Side-chain swaps in a minibinder against the HicA toxin

The target is the HicA toxin of a Methylobacterium toxin-antitoxin system.

Target sequence: MSADGPLSPLKALALAARMLEANGFTVVARNERGDSLYLKRPDGPWHLRVSNHPRTAKQRSRRTDILASLIIDGPSSPERLRILVAEAVRNFQGALARKGDQASADGSRK

Starting binder sequence: MSRAEVLRIQMRFLRRQLRDALRRGDKAAAKRYADGYVEVLFAGANSPSFSPAERRFFREVRAEVYERVIDPDPNLQPVQ

In silico complex, binder last:
């Protein structure tokens, strides 16, 4: 019986999405196969991408609205997923903060 | 037969079938073979029977198959 072993990539993707929803994200889009998910916070235009495959360099250059990516490229335990999700959230928050800092510097209001 | 040998055979077969389907314009078959190919490439990328360089190559090929065949249009499907 497999109770605590690594999850299949699709099950890992679904669990990661639920963990991200607990962190204030909402899945707003997916690719046709359902193995790439795009999540947003309600108050912003920026995406966090979760997928079982990375984008190519060409694809990355064509989209600048993705601030962080979580790539689940192997079987993953729930414990590993919690770590990866936390890292992705931190990366997203850091990138978002840099956007805000640049906007403040440009505006000269604070 | 080793796991690496099995996976290499599966990769060669699926790559050939995918190539042949693309050459004849059979998009439905191409997607079916590409679906199988990315699964076998994923298994290879996570098998200790392959070197780190080989595993990296399998991940790169897998991303290329997604870009060119499985998901060539970056347009997203809205969640309902």
């Amino acid at each position: 019986m497999s109770a605590d072993g690594p999850l299949s990539p699709l099950k890992a993707l679904a669990l990661a999405a639920r963990m991200l929803e607990a962190n204030g994200f909402t899945v707003v889009a997916r690719n046709e196969r359902g193995d790439s998910l795009y999540l947003k916070r309600p108050d912003g235009p920026w995406h966090l991408r979760v997928s079982n495959h990375p984008r190519t360099a060409k694809q990355r250059s064509r989209r600048t609205d993705i601030l962080a990516s979580l790539i689940i490229d192997g079987p993953s335990s729930p414990e590993r997923l919690r770590i990866l999700v936390a890292e992705a959230v931190r990366n997203f928050q850091g990138a978002l903060a840099r956007k805000g800092d640049q906007a403040s510097a440009d505006g000269s209001r604070k | 037969m080793s796991r690496a040998e099995v996976l290499r055979i599966q990769m060669r077969f699926l790559r050939r079938q995918l190539r042949d389907a693309l050459r004849r314009g059979d998009k439905a078959a191409a997607k079916r073979y590409a679906d199988g190919y990315v699964e076998v490439l994923f298994a290879g990328a996570n098998s200790p029977s392959f070197s780190p360089a080989e595993r990296r190559f399998f991940r790169e090929v897998r991303a290329e198959v997604y870009e060119r065949v499985i998901d060539p249009d970056p347009n997203l499907q809205p969640v309902q």

All structures and outcomes here are computed predictions, and none has been tested in an experiment.

What happens with F42->I/L76->G in the binder? F42, in helix 2, rests against target P9, D73, G74 and P75, while L76, in the tail loop, lies on target A29 and Y38. The design comes out behind the start in the prediction, with no reliable placement on the target. Both swaps remove nonpolar surface, but their effects cannot be separated here.

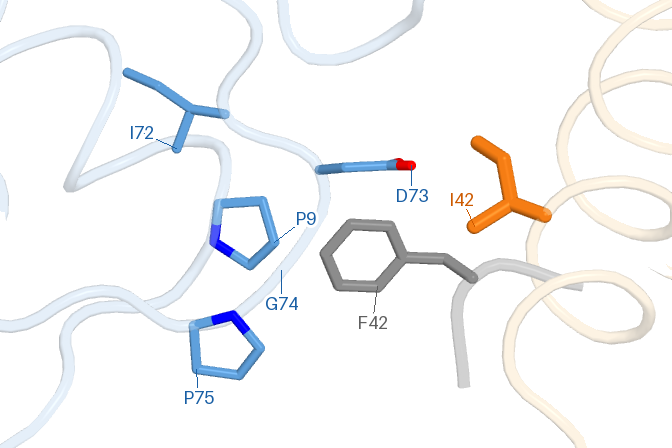
F42->I beside target P9, D73, G74 and P75, with the old side chain in gray, the new one in orange and target residues in blue. Each close-up shows one of several predicted models, with close polar atoms joined by dashes; the discussion ignores those that don't recur across predictions.

Does E5->S matter, at a helix 1 position with no lasting target contact? The prediction puts it level with the start, which remains the running best. Serine makes no lasting contact either, which probably explains the tie, although binder F42 no longer touches target P75.

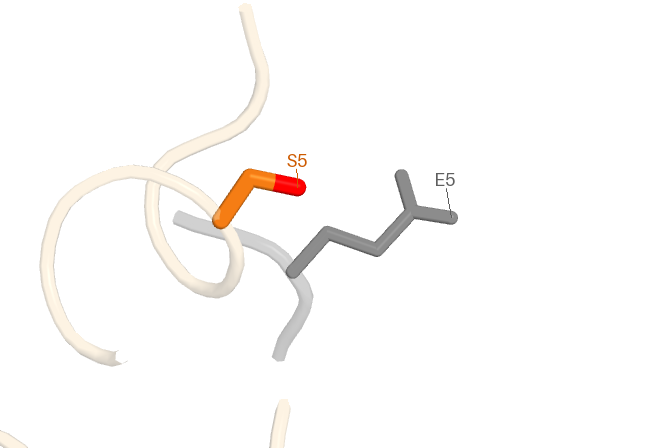
E5->S, with no target residue near enough to draw.

How does D35->E fare, given that binder D35 in helix 2 forms a salt bridge with target R33? It comes out behind, and the binder's predicted position becomes uncertain. Glutamate keeps the charge but adds a methylene group, so side-chain length seems to matter here.

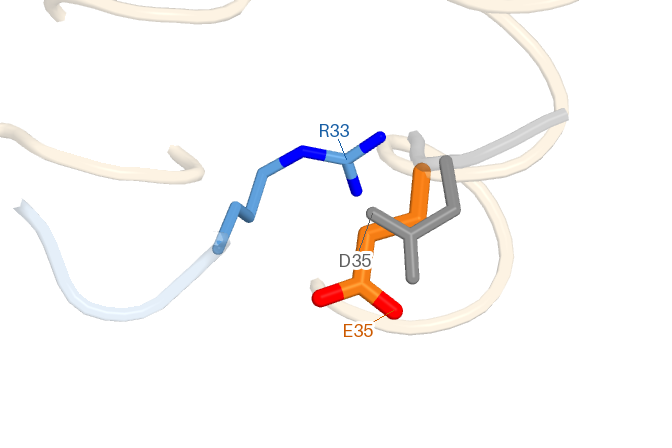
Binder D35->E next to target R33.

What about D35->E/E39->I/A63->M? Binder D35 and E39 both pair with target R33, and binder A63 in helix 3 sits against target P54. This design falls behind the start, without a dependable docking. It includes a swap that already lost alone, so it says little about the other two.

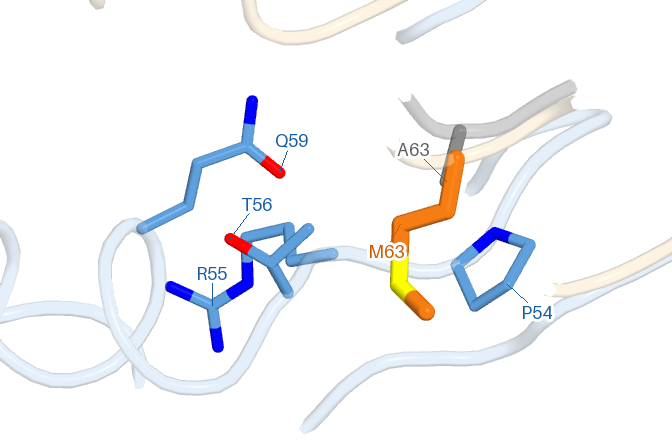
A63->M near target P54, R55, T56 and Q59.

Where does F42->V/L76->F land? Binder F42 covers the patch around target P9 and D73, and binder L76 touches target A29 and Y38. The pair comes out behind in the prediction. No trustworthy complex emerges, so contacts cannot show whether the ring removed or the ring added is responsible.

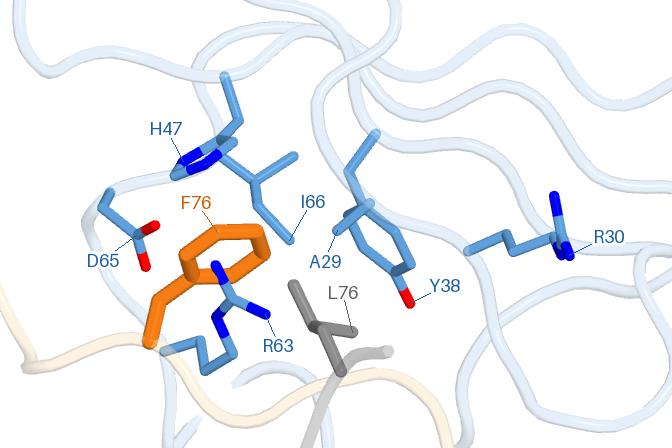
L76->F, with the variant laid onto the earlier design's pose, among target residues including A29, Y38 and R63.

What follows from E39->Y/L76->W, which puts aromatic rings in place of an acid paired with target R33 and a leucine on target A29 and Y38? The design ends up behind the start, and its placement is unresolved. Tyrosine cannot keep the salt bridge, and tryptophan may be too bulky for the tail; either could contribute.

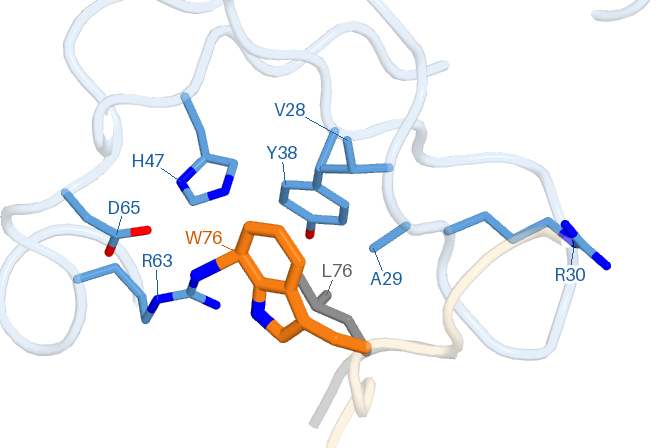
L76->W near target A29, R30, Y38 and R63.

What does L76->F do alone, where leucine meets target A29 and Y38? It comes out about even with the start and is not kept. The ring touches both residues and also reaches target R63, for no evident gain. This points to F42->V as the likely trouble when the two were combined.

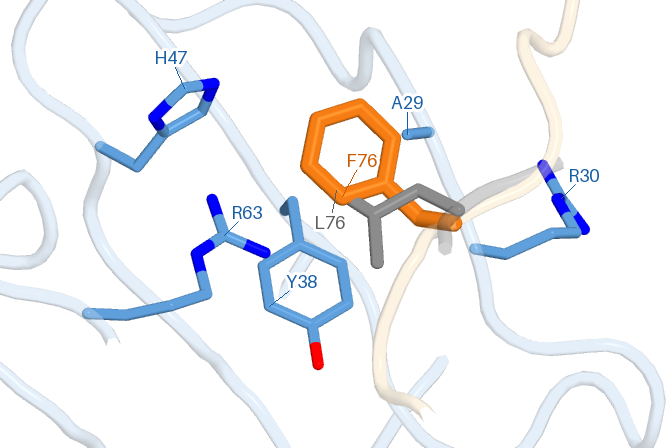
L76->F with target A29, R30, Y38, H47 and R63.

How does the tail respond to Q77->I/V79->F? Binder Q77 touches target E32, binder V79 lies along target V27, V28 and A29, and their backbones hydrogen-bond to those of target R30 and V28, respectively. The prediction is roughly a tie, so the start stays. Neither new residue holds on to the target, and the contacts do not explain why that costs so little.

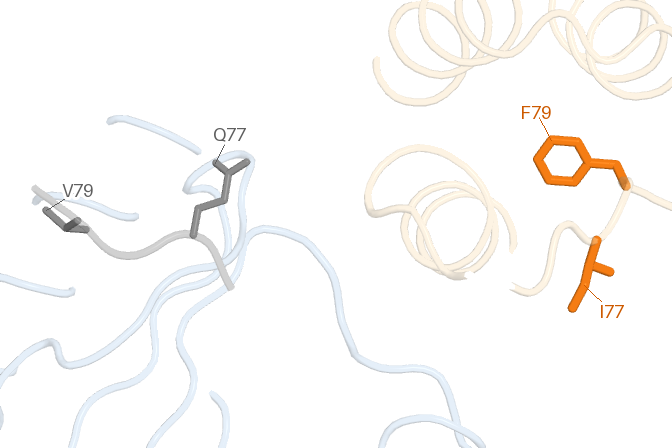
Q77->I/V79->F, with the old binder laid onto the new pose and no target residue near enough to draw.

What comes of A63->H, at the alanine facing target P54? The design comes out behind, with no settled arrangement of the two chains. Alanine lets a helix approach its partner closely, and a histidine ring probably needs more room than this spot offers.

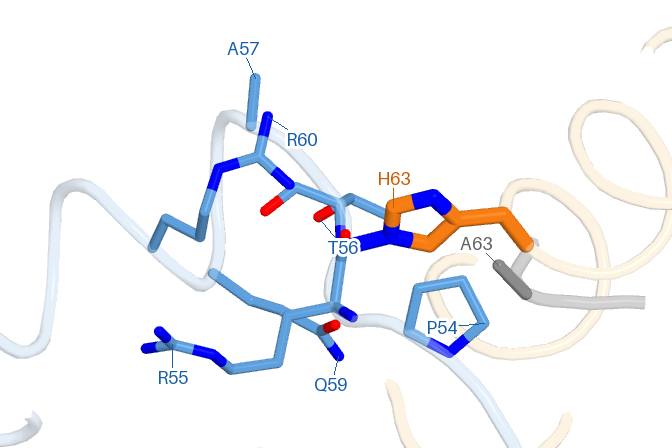
A63->H near target P54, R55, T56 and Q59.

What is the effect of E39->D/R68->E? Binder E39 forms a salt bridge with target R33, while binder R68 in helix 3 has no persistent target contact. This design comes out ahead in the prediction and becomes the running best. Aspartate keeps the salt bridge, and binder F42 slips off target P75. The shorter acid may hold the arginine more firmly, or the added negative charge may suit an arginine-rich target surface; neither swap is tested alone.

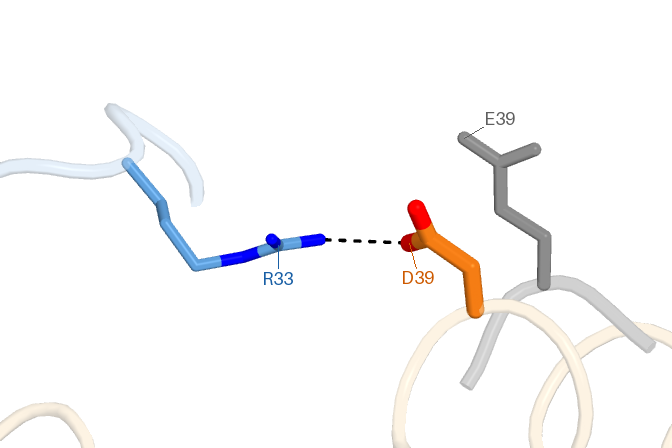
E39->D beside target R33.

How does R62->A compare? Binder R62, in helix 3, hydrogen-bonds to target N52, including its backbone, but also lies near the like charge of target R33. The swap comes out far behind the running best, and the binder finds no convincing position. The hydrogen bonds are probably worth more than any relief from repulsion.

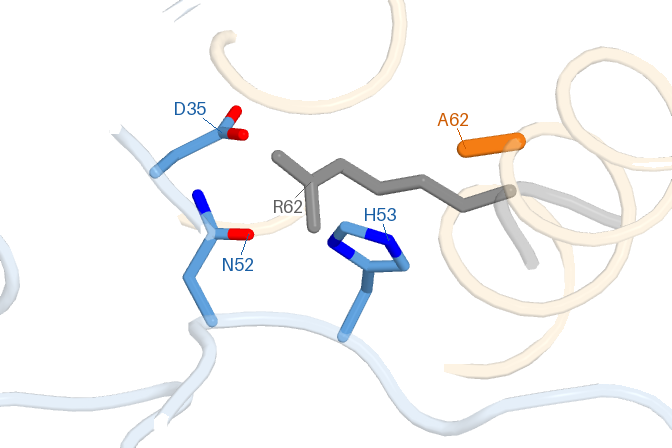
Binder R62->A near target D35, N52 and H53.

What if L76->G removes the side chain lying on target A29 and Y38? The prediction places this design ahead, and the swap is carried forward. Glycine only grazes target R30 and R63, but the backbones of binder P74 and N75 now hydrogen-bond to target R63. Its flexibility may let the loop turn toward that arginine. This also casts suspicion on F42->I in the earlier pairing, although the rest of the binder has since changed.

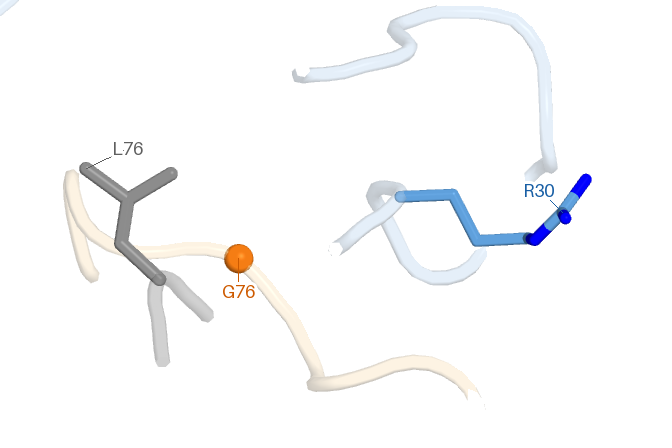
L76->G near target R30, with the old binder laid onto the new pose.

Where does D39->E/A63->S/P74->K stand? In the running best, D39 pairs with target R33, A63 touches target P54, and the backbone of P74 bonds to target R63. The design comes out far behind. Glutamate keeps the salt bridge and serine bonds to the backbone of target P54, but lysine has no lasting contact. The backbone of binder G76 picks up target R63, while binder Q77 loses its backbone bond to target R30. A shifted tail may contribute, though no single swap can be blamed.

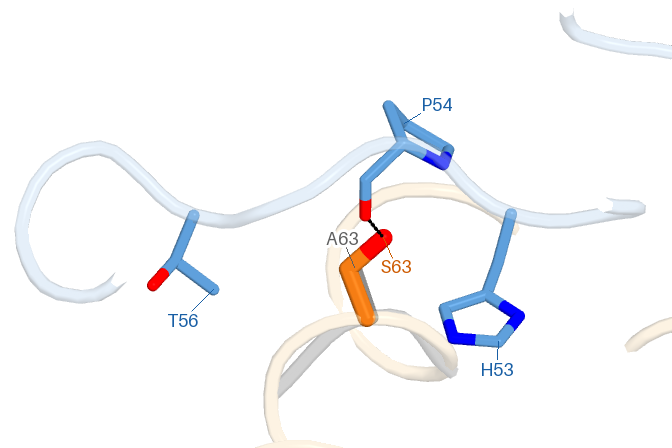
A63->S with target H53, P54 and T56.

What results from F42->N/N75->E, where the phenylalanine rests on target P9 and D73 and the asparagine's backbone bonds to target R63? The prediction leaves it far behind. Binder E75 gains a salt bridge with target R63, but binder N42 merely brushes target N52. Binder R62 trades its bond to the target N52 backbone for contacts with target H53 and D73, and binder A63 leaves target P54. Losing the ring plausibly unseats the helices, in keeping with the other swaps at this position.

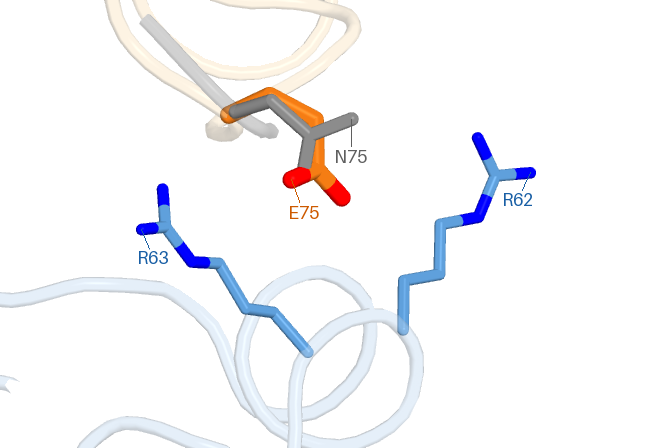
N75->E beside target R62 and R63.

How about D39->W/R59->H? Binder D39 forms a salt bridge with target R33, and binder R59 in helix 3 forms one with target D73. This pair comes out far behind, with no credible docked structure. Tryptophan is uncharged and histidine mostly so, making the loss of both charge pairs a likely cause.

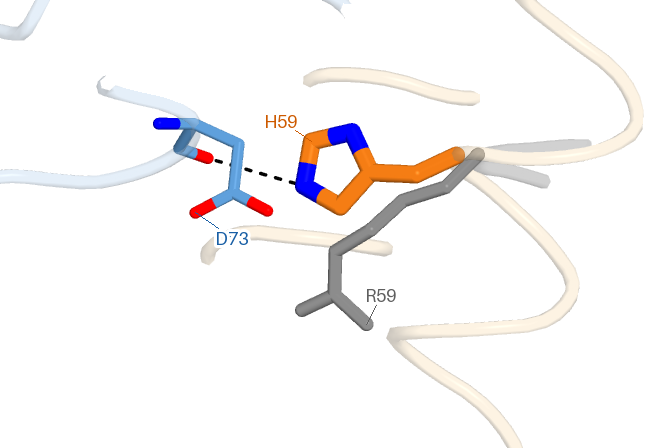
Binder R59->H next to target D73.

What does D35->T do at the other binder acid paired with target R33? It lands far behind in the prediction, and the way the chains meet is left uncertain. Threonine removes the charge and branches close to the backbone, which helices tend to disfavor; either could matter.

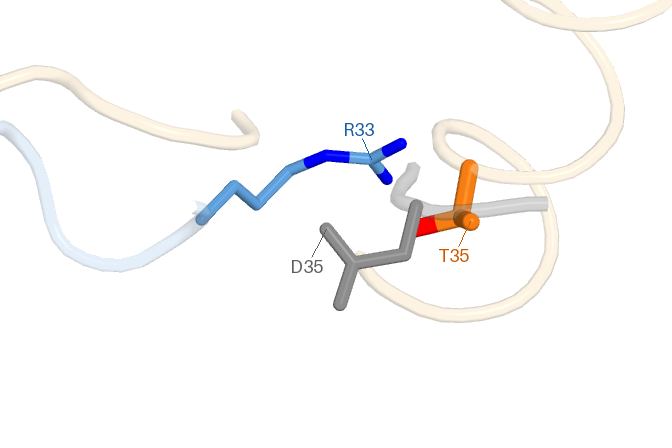
Binder D35->T next to target R33.

How does D35->E/V79->I turn out? Binder D35 pairs with target R33, and binder V79 runs along the target strand from V27 to A29. The design comes out far behind. Glutamate touches target R33 without forming a salt bridge, and isoleucine lies against target D65 instead of the strand. The backbone bonds from binder P74 to target R63 and from binder Q77 to target R30 disappear. Since D35->E also lost alone, the displaced tail may be only part of the reason.

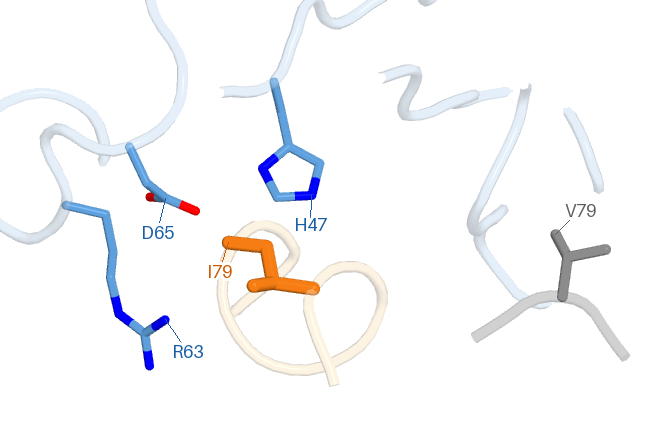
V79->I near target H47, R63 and D65, with the old binder laid onto the new pose.

What happens with R16->E/N46->R/P74->K? Binder R16 in helix 1 has no regular target partner, binder N46 in helix 2 bonds to the backbone of target D73, and the backbone of binder P74 bonds to target R63. The prediction puts this design far behind and cannot place it reliably. Arginine may be too long to replace asparagine, and lysine brings positive charge toward target arginines, but neither idea is tested separately.

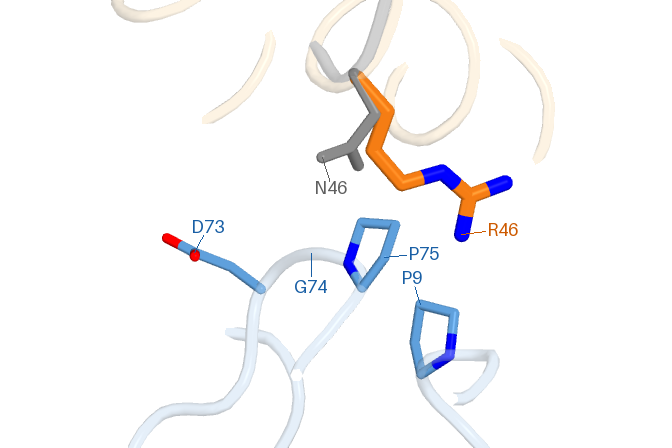
N46->R near target P9, D73, G74 and P75, with the variant laid onto the earlier design's pose.

How does D35->S/G36->A/E67->D fare? Binder D35 pairs with target R33, and neighboring G36 has no lasting target contact. Binder E67 in helix 3 bonds to target T56 and touches target K58 and Q59. The design comes out ahead, and all three swaps are kept. Serine hydrogen-bonds to target R33, aspartate bonds to both target T56 and Q59, and target R62 now meets the backbone of binder P72 and rests against binder P74. The shorter acid may draw the loop closer, alanine may steady helix 2, and small, unbranched serine may fit where glutamate and threonine do not. Their separate shares are unknown.

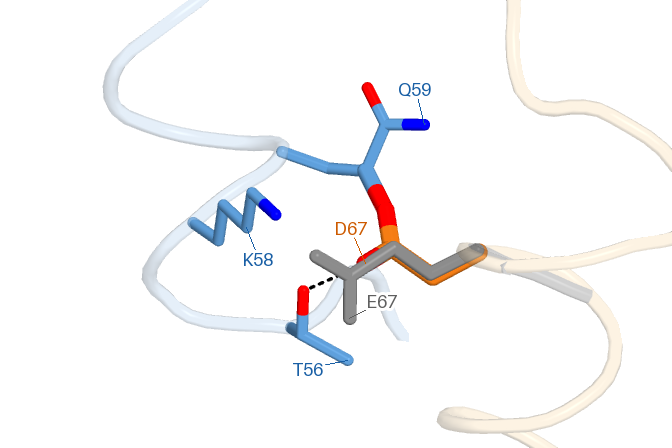
E67->D with target T56, K58 and Q59.

That design is the best overall, and it comes out far ahead of the start in the prediction, with a confidently modelled interface. It carries D35->S/G36->A/E39->D/E67->D/R68->E/L76->G.

Final binder sequence: MSRAEVLRIQMRFLRRQLRDALRRGDKAAAKRYASAYVDVLFAGANSPSFSPAERRFFREVRAEVYDEVIDPDPNGQPVQ

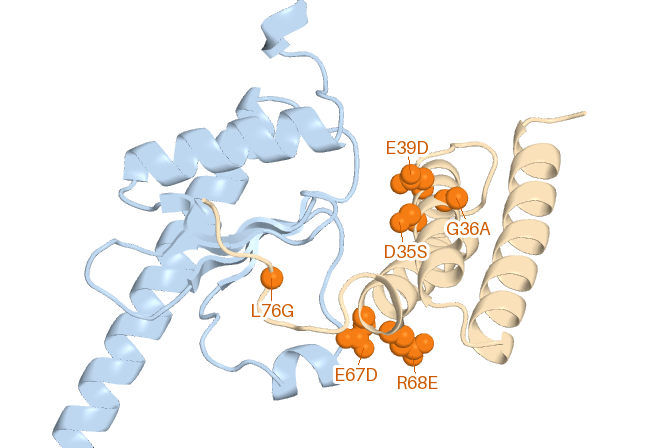
The whole final complex, with the target in pale blue, the binder in pale orange and side chains that differ from the start as orange spheres.

So what does this target want from a binder? On helix 2, the predictions favor short polar side chains facing target R33: aspartate at binder position 39, and aspartate or serine at 35, with serine seen only alongside two other swaps. They also favor keeping binder F42 against target P9 and D73, and binder N46 bonded to the target backbone, though both were changed only in combinations.

On helix 3, the favored binder has R59 to pair with target D73, R62 to bond to target N52, a small A63 against target P54, and D67 to bond to target T56 and Q59. Binder Y66, I70 and the following loop's D71 add contacts around target N31, R33 and D35, but are never varied. In the tail, the predictions favor glycine at 76, with nearby backbone groups meeting target R62 and R63. The tail's end pairs with the target strand, although the starting design loses that pairing at little predicted cost.

The predictions argue against glutamate or threonine at binder position 35, alanine at 62 and histidine at 63, each of which comes out behind on its own. Less certainly, because the evidence comes from combined swaps, they disfavor smaller side chains at 42, bulky uncharged ones at 39 and lysine at 74.